The starting design was a 93-residue minibinder that rested its second and third helices against a bacterial RimI-like enzyme of the ribosomal protein S18 acetylase type.

Target sequence: METLRELLIEDYEQCMELWGNTEGMALSDADSKESIYRYLVRNPGMSFVATEGDRVIGTILCGHDGRRGYIYHVAVDTAYRGRAIGQKLAKAGLDKLREEGIAKCHIMVIEENEIGNYFWAKSGWSRRDGILLYSSNT

Starting binder sequence: MTREELVAELLRLNRRLARLFKEENPPAYYNFRGQHRKVREAAEAGSKPLDRVRGYRGTLKAYLRENGDKIRNPEIRRLLREVEEVLRELERV

Computed backbone of the complex, before any changes:
């Protein structure tokens, strides 16, 4: 039976293994151990793992900028899908955002990610049209 | 090239990419290491690799979408093109 608990930097290697094996999940310099540690310090108690025993089988990165929440890297080990683990992880993140006074949360999903888009729609999230995401390197 | 030869070439290219990423983009190393394992396991089981080829292409597309404008190393660019070509050939066999 899986247990949800706070994602800690000690989970990093297992998270990277899960993320690296998650189809369509691209990793970048934002996912270095230093960057993840900084993210967790900036957003204490807001990110979670799902575990079975000592094994990390699901993750969520969650945080906010004082206006809106953002979720990244929602992943569930394929052997453990179908148990609503992703939904439990998303709820845990949203509950923490509400405790912080943040009323709205966003996730960016690649358009062609049918599984991901189906998951968020079925989970009651609203797709927002007419908004473009622009990026620049700093 | 045969399916077996194409799988061997993909695994060879992947090892070279993974070593470069371990130095230049350590998180991305995990993505390509994961794909290497999935392809190797399918080949060892005697399975047709189509599902693994599709998964690998999805990973490559996501990687390029996230990281493509930051790639400085021309060898990485060349290897990524070679991987794409091998994946395309694998879909045909």
């Amino acid at each position: 039976m899986e247990t949800l608990r706070e994602l800690l930097i000690e989970d990093y290697e297992q998270c990277m293994e899960l993320w690296g094996n998650t189809e369509g999940m691209a990793l970048s310099d934002a996912d270095s151990k230093e960057s993840i540690y900084r993210y967790l310090v900036r957003n204490p108690g807001m990110s979670f793992v799902a575990t079975e025993g000592d094994r990390v089988i699901g993750t969520i990165l969650c945080g906010h900028d004082g206006r809106r929440g953002y979720i990244y890297h929602v992943a569930v080990d394929t052997a453990y899908r179908g148990r609503a683990i992703g939904q439990k992880l998303a709820k845990a993140g949203l509950d923490k955002l509400r405790e912080e006074g943040i009323a709205k949360c966003h996730i960016m999903v690649i358009e062609e990610n049918e599984i991901g888009n189906y998951f968020w729609a079925k989970s009651g999230w609203s797709r927002r049209d007419g908004i473009l995401l622009y990026s620049s390197n700093t | 090239m045969t399916r077996e030869e194409l799988v061997a070439e993909l695994l060879r290219l992947n090892r070279r990419l993974a070593r470069l990423f371990k130095e230049e983009n350590p998180p991305a190393y995990y993505n390509f290491r994961g794909q290497h394992r999935k392809v190797r396991e399918a080949a060892e089981a005697g399975s047709k690799p189509l599902d693994r080829v599709r998964g690998y292409r999805g990973t490559l597309k996501a990687y390029l979408r996230e990281n493509g404008d930051k790639i400085r190393n021309p060898e990485i660019r060349r290897l990524l093109r070679e991987v794409e070509e091998v994946l395309r050939e694998l879909e045909r066999v």

All structures and binding outcomes were model predictions, and experiments might show something different.

On binder helix 2, Pro27, Tyr30 and Asn31 met target Met16 and the loop from Met25 to Ser32, while binder Arg33, Arg37 and Lys38 faced target Glu17 and Asn21. On helix 3, Ala62, Glu66 and Asn67 lay along target Gly24 to Leu27, and binder Arg65, Asp69 and Lys70 reached target Glu112, Asn137 and Asp29. Each trial mutated the best design so far, called the parent sequence, and was compared with it.

## Trial 1: Pro27Met and Arg65Tyr

Binder Pro27 lay against target Leu27, Ser28, Asp31 and Ser32, and binder Arg65 formed a salt bridge with target Glu112. When it came to Pro27Met with Arg65Tyr, predicted binding got worse. The methionine kept the proline's partners and added target Met16, while the tyrosine traded the salt bridge for contact with target Ile110. Losing proline's rigidity may have mattered, but neither mutation was tested alone.

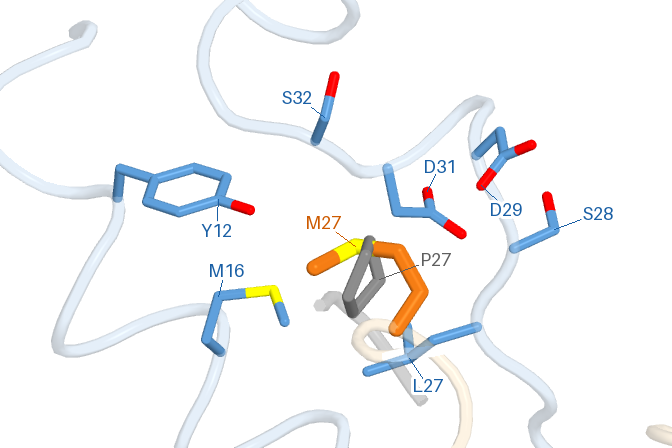
Pro27Met, with the old side chain in gray, the new one in orange, and target residues including Met16, Leu27 and Ser28 in blue. Here and below, any dashes link polar atoms that lie close in one sampled model; the text counts only contacts that most of the models share.

## Trial 2: Asn67Leu

Binder Asn67 hydrogen-bonded to the backbone of target Leu27. Binding was modelled for Asn67Leu, and the mutation hurt it. The variant could not be placed reliably on the target. A leucine side chain cannot form hydrogen bonds, so an anchor to the loop had probably been lost.

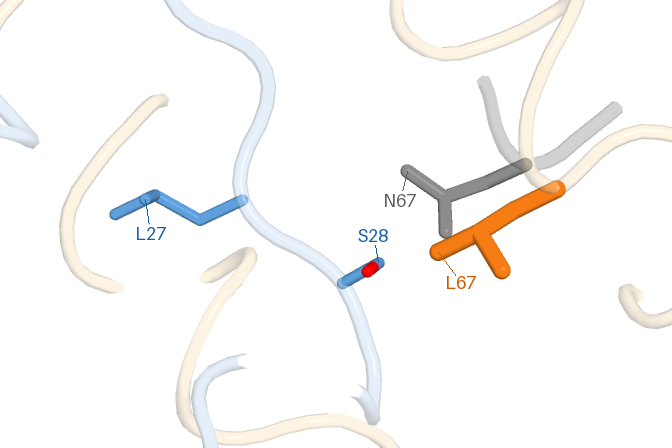
Asn67Leu beside target Leu27 and Ser28.

## Trial 3: Arg33Lys and Asn67Leu

Asn67Leu was now combined with Arg33Lys, which replaced a binder arginine paired with target Glu17. Judged against the parent sequence, the predicted hold was far looser. Again no dependable binding arrangement emerged. The drop exceeded that for Asn67Leu alone, suggesting that lysine's charge could not replace arginine's longer reach and broader hydrogen-bonding group.

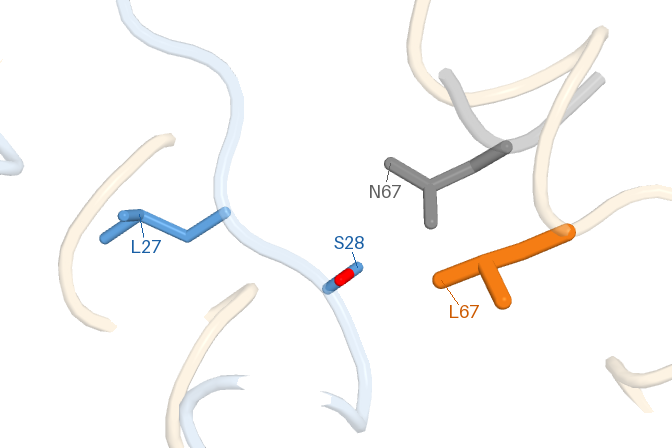
Asn67Leu in the double mutant, with target Leu27 and Ser28.

## Trial 4: Tyr30Phe and Glu66Asp

Binder Tyr30 touched target Met16, and binder Glu66 rested on target Ala26. With Tyr30Phe and Glu66Asp, the computed grip was much looser than before. The binder's position was too uncertain to show whether the missing hydroxyl or the shorter acid was responsible. The starting design remained the parent sequence.

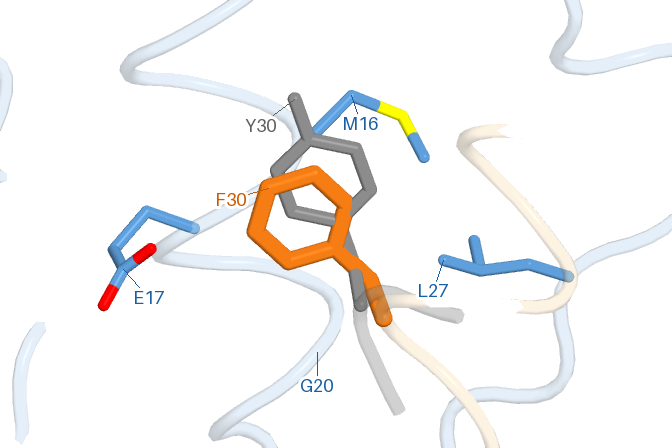
Tyr30Phe near target Met16, Glu17, Gly20 and Leu27.

## Trial 5: Gly58Arg and Arg65Leu

On binder helix 3, Gly58 had no lasting target contact, while Arg65 paired with target Glu112. With Gly58Arg and Arg65Leu, predicted binding got better. The new arginine formed a salt bridge with target Glu23, and the leucine settled against target Ile110. Binder Thr59 also gained a hydrogen bond to the backbone of target Gly24, and binder Lys61 met target Glu112. Wider contact and a helix steadied by replacing glycine may both have contributed. The pair was carried forward.

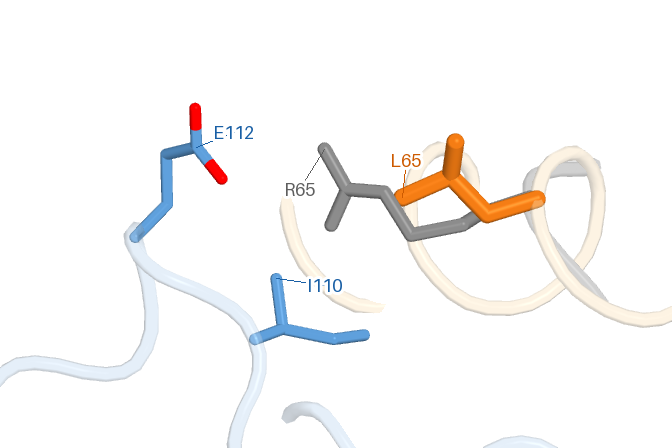
Arg65Leu beside target Ile110 and Glu112.

## Trial 6: Asp51Glu and Lys61Ile

Binder Asp51 only grazed target Glu23, whereas binder Lys61 lay against target Glu112 and formed a salt bridge with it. Asp51Glu and Lys61Ile were evaluated together and helped predicted binding. The new glutamate remained marginal, and the isoleucine kept the contact without the charge pair. Binder Arg58 now touched target Glu112 too, and binder Glu66 hydrogen-bonded to target Ser28. Packing seemed to matter more than charge around target Glu112, although neither mutation was isolated. Both were kept.

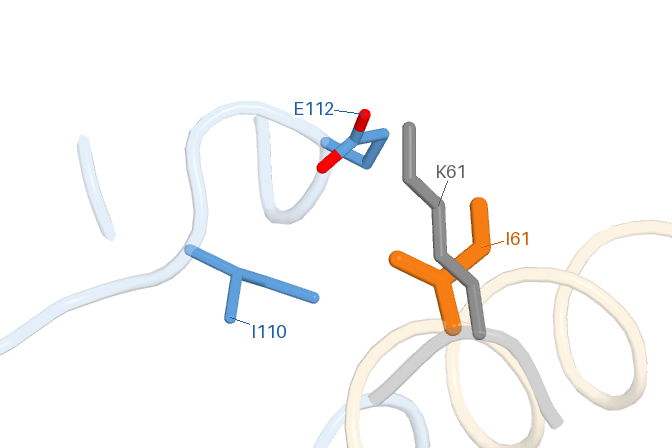
Lys61Ile next to target Ile110 and Glu112.

## Trial 7: Asn25Met, Lys38Leu and Arg58Val

Asn25, in a binder loop, brushed target Ser28 and Asp29. Binder Lys38 touched target Asn21 and hydrogen-bonded to its backbone, and binder Arg58 engaged target Glu23 and Glu112. Against the parent sequence, the modelled hold with Asn25Met, Lys38Leu and Arg58Val was firmer.

The methionine stayed peripheral, the leucine rested on target Asn21 without the hydrogen bond, and the valine fitted against target Glu112 and Asn113. Salt bridges from binder Arg58 and Arg52 to target Glu23 disappeared, as did binder Glu66's bond to target Ser28. Nonpolar packing may have outweighed these losses, since exposed polar contacts compete with water. All three mutations entered the parent sequence.

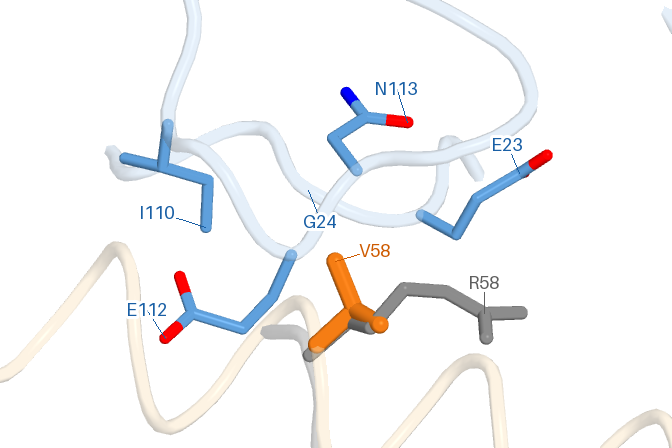
Arg58Val among target Glu23, Gly24, Ile110, Glu112 and Asn113.

## Trial 8: Ala28Lys and Leu38Lys

Binder Ala28 lightly touched target Leu27, and binder Leu38 lay on target Asn21. With Ala28Lys and Leu38Lys, the predicted grip was far looser than before. Binder Lys38 regained its backbone hydrogen bond, but Lys28 found no steady partner. Binder Pro27 lost target Leu27, Ser28 and Asp31, while binder Tyr29 picked up target Ser28 and Asp29. The bulkier residue at binder position 28 may have shifted this end of the helix.

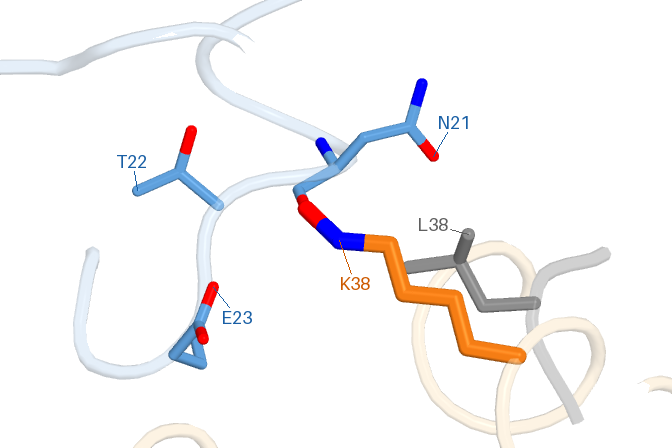
Leu38Lys beside target Asn21, Thr22 and Glu23.

## Trial 9: Asn31His

Binder Asn31 hydrogen-bonded to the backbone of target Met25 and Leu27 and also leaned against the latter. When it came to Asn31His, computed binding got worse. Histidine retained the packing but lost the hydrogen bonds. Its ring probably could not match the geometry of the small amide, which can donate and accept hydrogen bonds along a backbone.

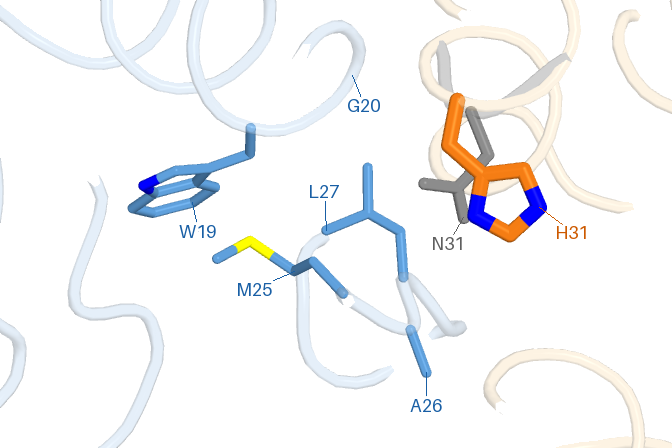
Asn31His facing target Met25, Ala26 and Leu27.

## Trial 10: Tyr30Gln

By now binder Tyr30 covered both Met16 and Glu17 of the target. Binding was computed for Tyr30Gln, which weakened it. Glutamine reached only the methionine, and the salt bridge between binder Arg33 and target Glu17 vanished. The aromatic side chain may therefore have supported the neighbouring charge pair as well as supplying surface.

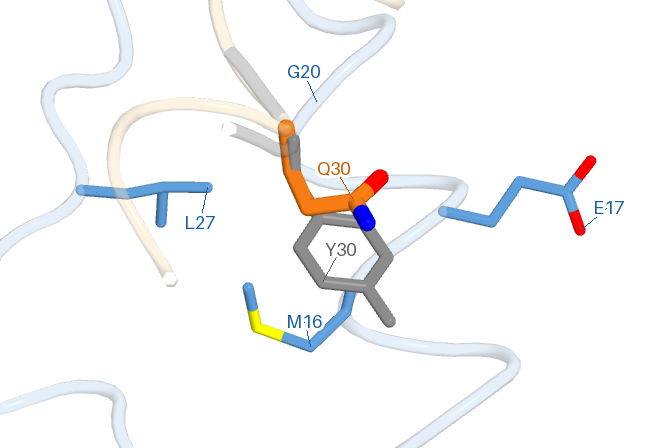
Tyr30Gln with target Met16, Glu17, Gly20 and Leu27.

## Trial 11: Gln35Val

In this parent sequence, binder Gln35 hydrogen-bonded to the backbone of target Gly20. By comparison, the Gln35Val variant's predicted hold was looser. Valine scarcely reached the glycine, and binder Leu38 lost contact with target Asn21. The position seemed to need glutamine's length and polar tip.

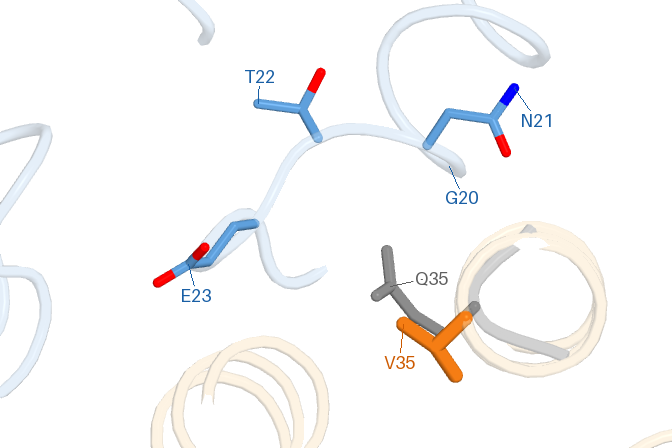
Gln35Val near target Gly20 and Asn21.

## Trial 12: Tyr30Phe, Gln35Leu and Arg37Glu

Binder Tyr30 covered target Met16 and Glu17, while binder Gln35 and Arg37 hydrogen-bonded to target Gly20 and Asn21, respectively. With Tyr30Phe, Gln35Leu and Arg37Glu, the modelled grip was looser than before. Phenylalanine kept only the methionine contact, the other new residues had no stable partners, and binder Leu38 left target Asn21. Lost hydrogen bonds and an added negative charge near target Glu17 were plausible causes, but could not be separated.

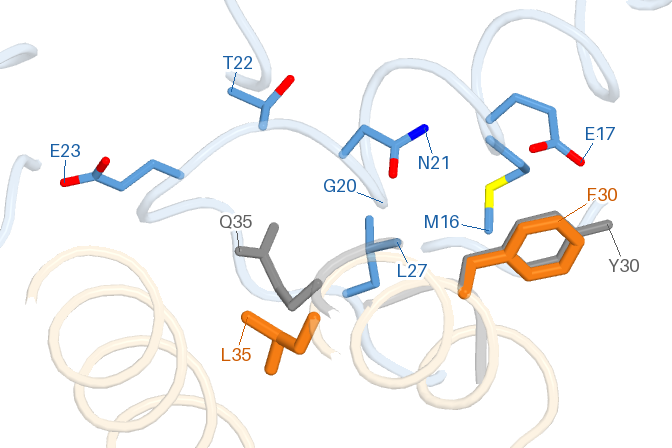
Tyr30Phe and Gln35Leu opposite target Met16, Glu17, Gly20 and Asn21.

## Trial 13: Tyr63Phe

Tyr63, on binder helix 3, made only glancing contact with target Ala26 and Leu27. With Tyr63Phe, predicted binding got better. The ring's own contacts stayed faint. Binder Pro27, Val58 and Glu66 gained target Ser32, Glu23 and Ser28, respectively, while binder Pro27 lost target Leu27 and binder Leu65 lost target Ile110. These scattered changes did not clearly explain the gain. The mutation was carried forward.

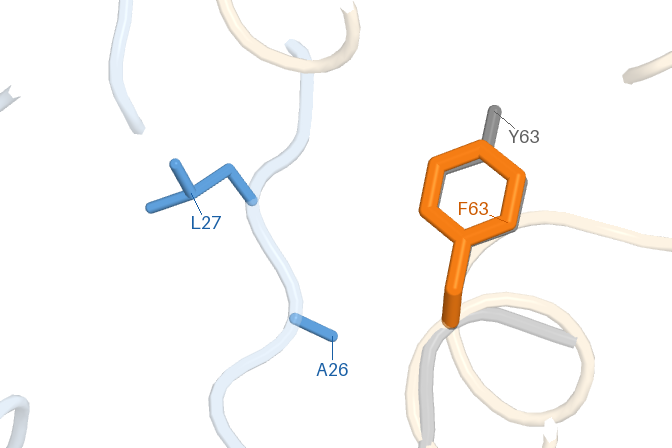
Tyr63Phe beside target Ala26 and Leu27.

## Trial 14: Gln35Ile

Binder Gln35 still bonded to the backbone of target Gly20. Gln35Ile was evaluated and hurt predicted binding. Like valine, isoleucine merely skimmed the glycine, suggesting that extra nonpolar bulk could not replace the hydrogen bond.

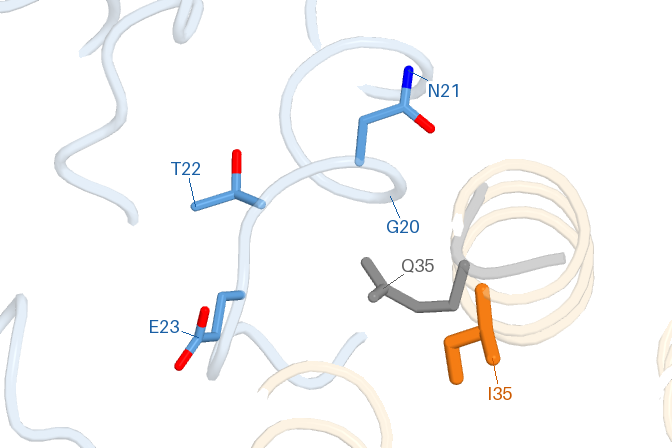
Gln35Ile alongside target Gly20 through Glu23.

## Trial 15: Gln35Leu and Asn67Leu

Binder Gln35 and Asn67 bonded to the target backbone at Gly20 and Leu27, and the asparagine also touched target Ser28. Judged against the parent sequence, the computed hold with Gln35Leu and Asn67Leu was far looser. Binder Leu35 only brushed the glycine, and Leu67 kept just the serine contact. Each helix had lost a backbone anchor, which packing gained elsewhere apparently could not offset.

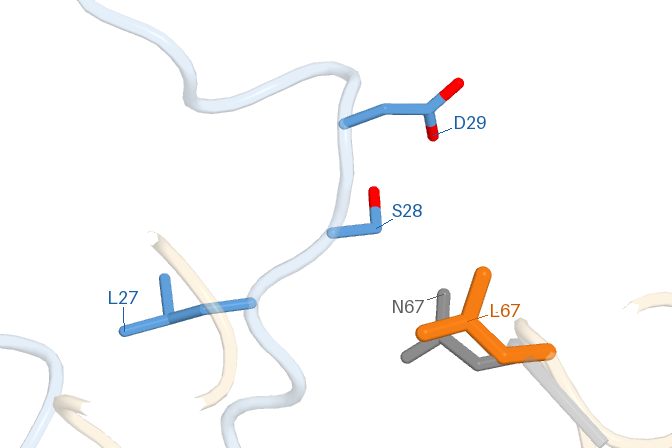
Asn67Leu near target Leu27, Ser28 and Asp29.

## Trial 16: Asn31Ile and Leu38Lys

Binder Asn31 held the backbone of target Met25 and Leu27, and binder Leu38 touched target Asn21. With Asn31Ile and Leu38Lys, the expected grip was looser than before. Isoleucine lay against target Leu27 without hydrogen bonds, and lysine still met target Asn21. Losing the amide was a likely cause, as with Asn31His, though the lysine may have contributed.

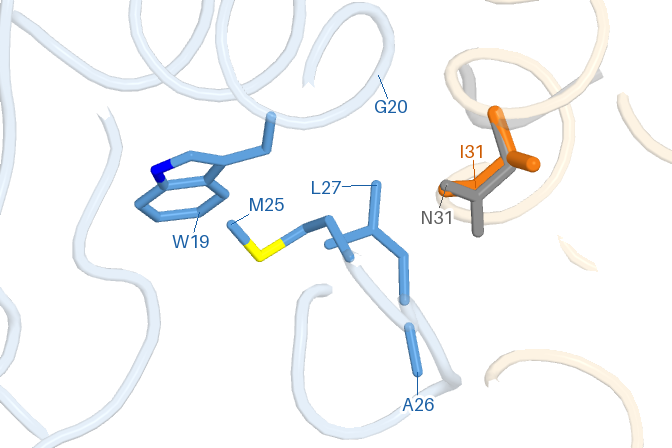
Asn31Ile opposite target Met25, Ala26 and Leu27.

## Trial 17: Glu66Asp

Binder Glu66 rested against target Ala26 and Ser28. When it came to Glu66Asp, predicted binding stayed about where it was, and the parent sequence was retained. The shorter acid hardly reached either residue, so those contacts probably contributed little. This cast suspicion on Tyr30Phe in trial 4, although that trial had a different parent sequence.

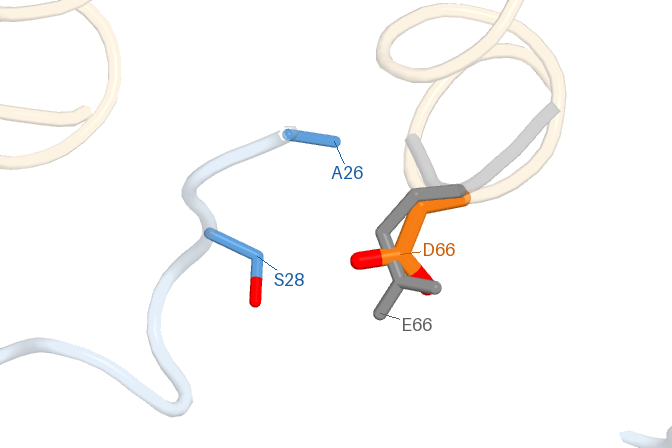
Glu66Asp beside target Ala26 and Ser28.

## Trial 18: Ala28Gly and Arg33Glu

Binder Ala28 grazed target Leu27, and binder Arg33 formed its salt bridge with target Glu17. Binding was modelled for Ala28Gly with Arg33Glu, and the pair hurt it badly. Glycine kept the faint contact, but the glutamate had no steady partner, and binder Tyr30 also lost target Glu17. Charge repulsion was the likely explanation, possibly compounded by glycine loosening the helix.

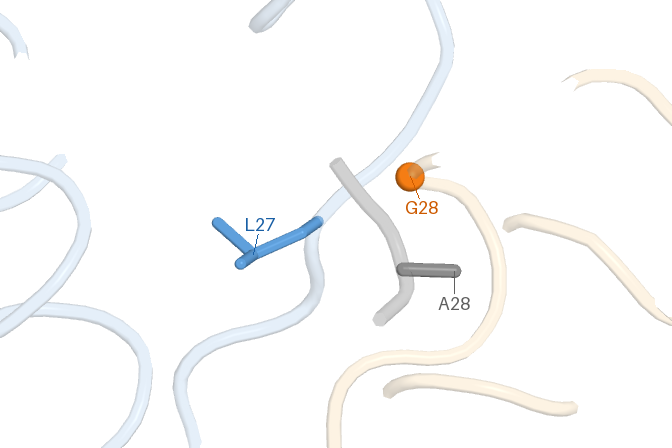
Ala28Gly next to target Leu27.

## The final design and what the target favored

The best design came from trial 13 and was predicted to bind far better than the start. Its net mutations were Asn25Met, Lys38Leu, Asp51Glu, Gly58Val, Lys61Ile, Tyr63Phe and Arg65Leu, and its interface was modelled with confidence.

Final binder sequence: MTREELVAELLRLNRRLARLFKEEMPPAYYNFRGQHRLVREAAEAGSKPLERVRGYRVTLIAFLLENGDKIRNPEIRRLLREVEEVLRELERV

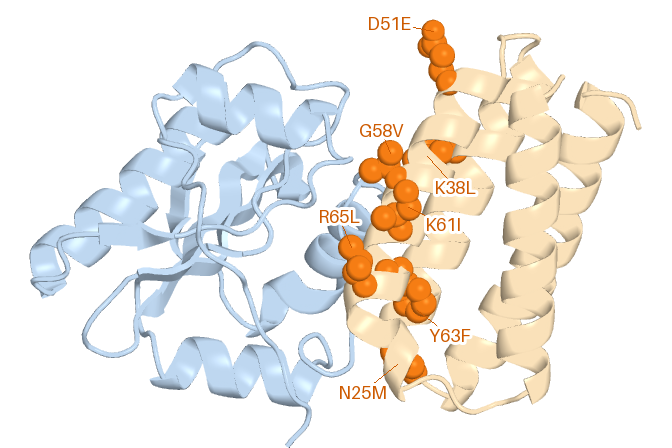
The final complex, with the target in pale blue, the binder in pale orange, and side chains that differ from the start as orange spheres.

The predictions favored binder amides that hydrogen-bonded to the target backbone: Asn31 to target Met25 and Leu27, Gln35 to target Gly20, and Asn67 to target Leu27. Against target Met16 and Glu17, they favored the aromatic ring of binder Tyr30 beside the positive charge of Arg33. Binder Pro27, Arg37, Thr59 and Asp69 supplied further contacts, although none was tested alone.

Around this polar core, the predictions favored nonpolar side chains: binder Leu38 on target Asn21, and binder Val58 and Ile61 over the patch formed by target Ile110, Glu112 and Asn113. Each arrived with other mutations, so individual credit remained uncertain. Phenylalanine was preferred to tyrosine at binder position 63, and position 66 tolerated either acid.

The predictions disfavored replacing the anchoring amides with hydrophobic residues, or with histidine at binder position 31, and giving up the tyrosine at 30. They also went against variants that reversed the charge at binder position 33 or 37, or put lysine or glycine at 28. Overall, they favored trading the salt bridges to target Glu23 and Glu112 for packing, while preserving the bridge to target Glu17 and the amide bonds to the target backbone.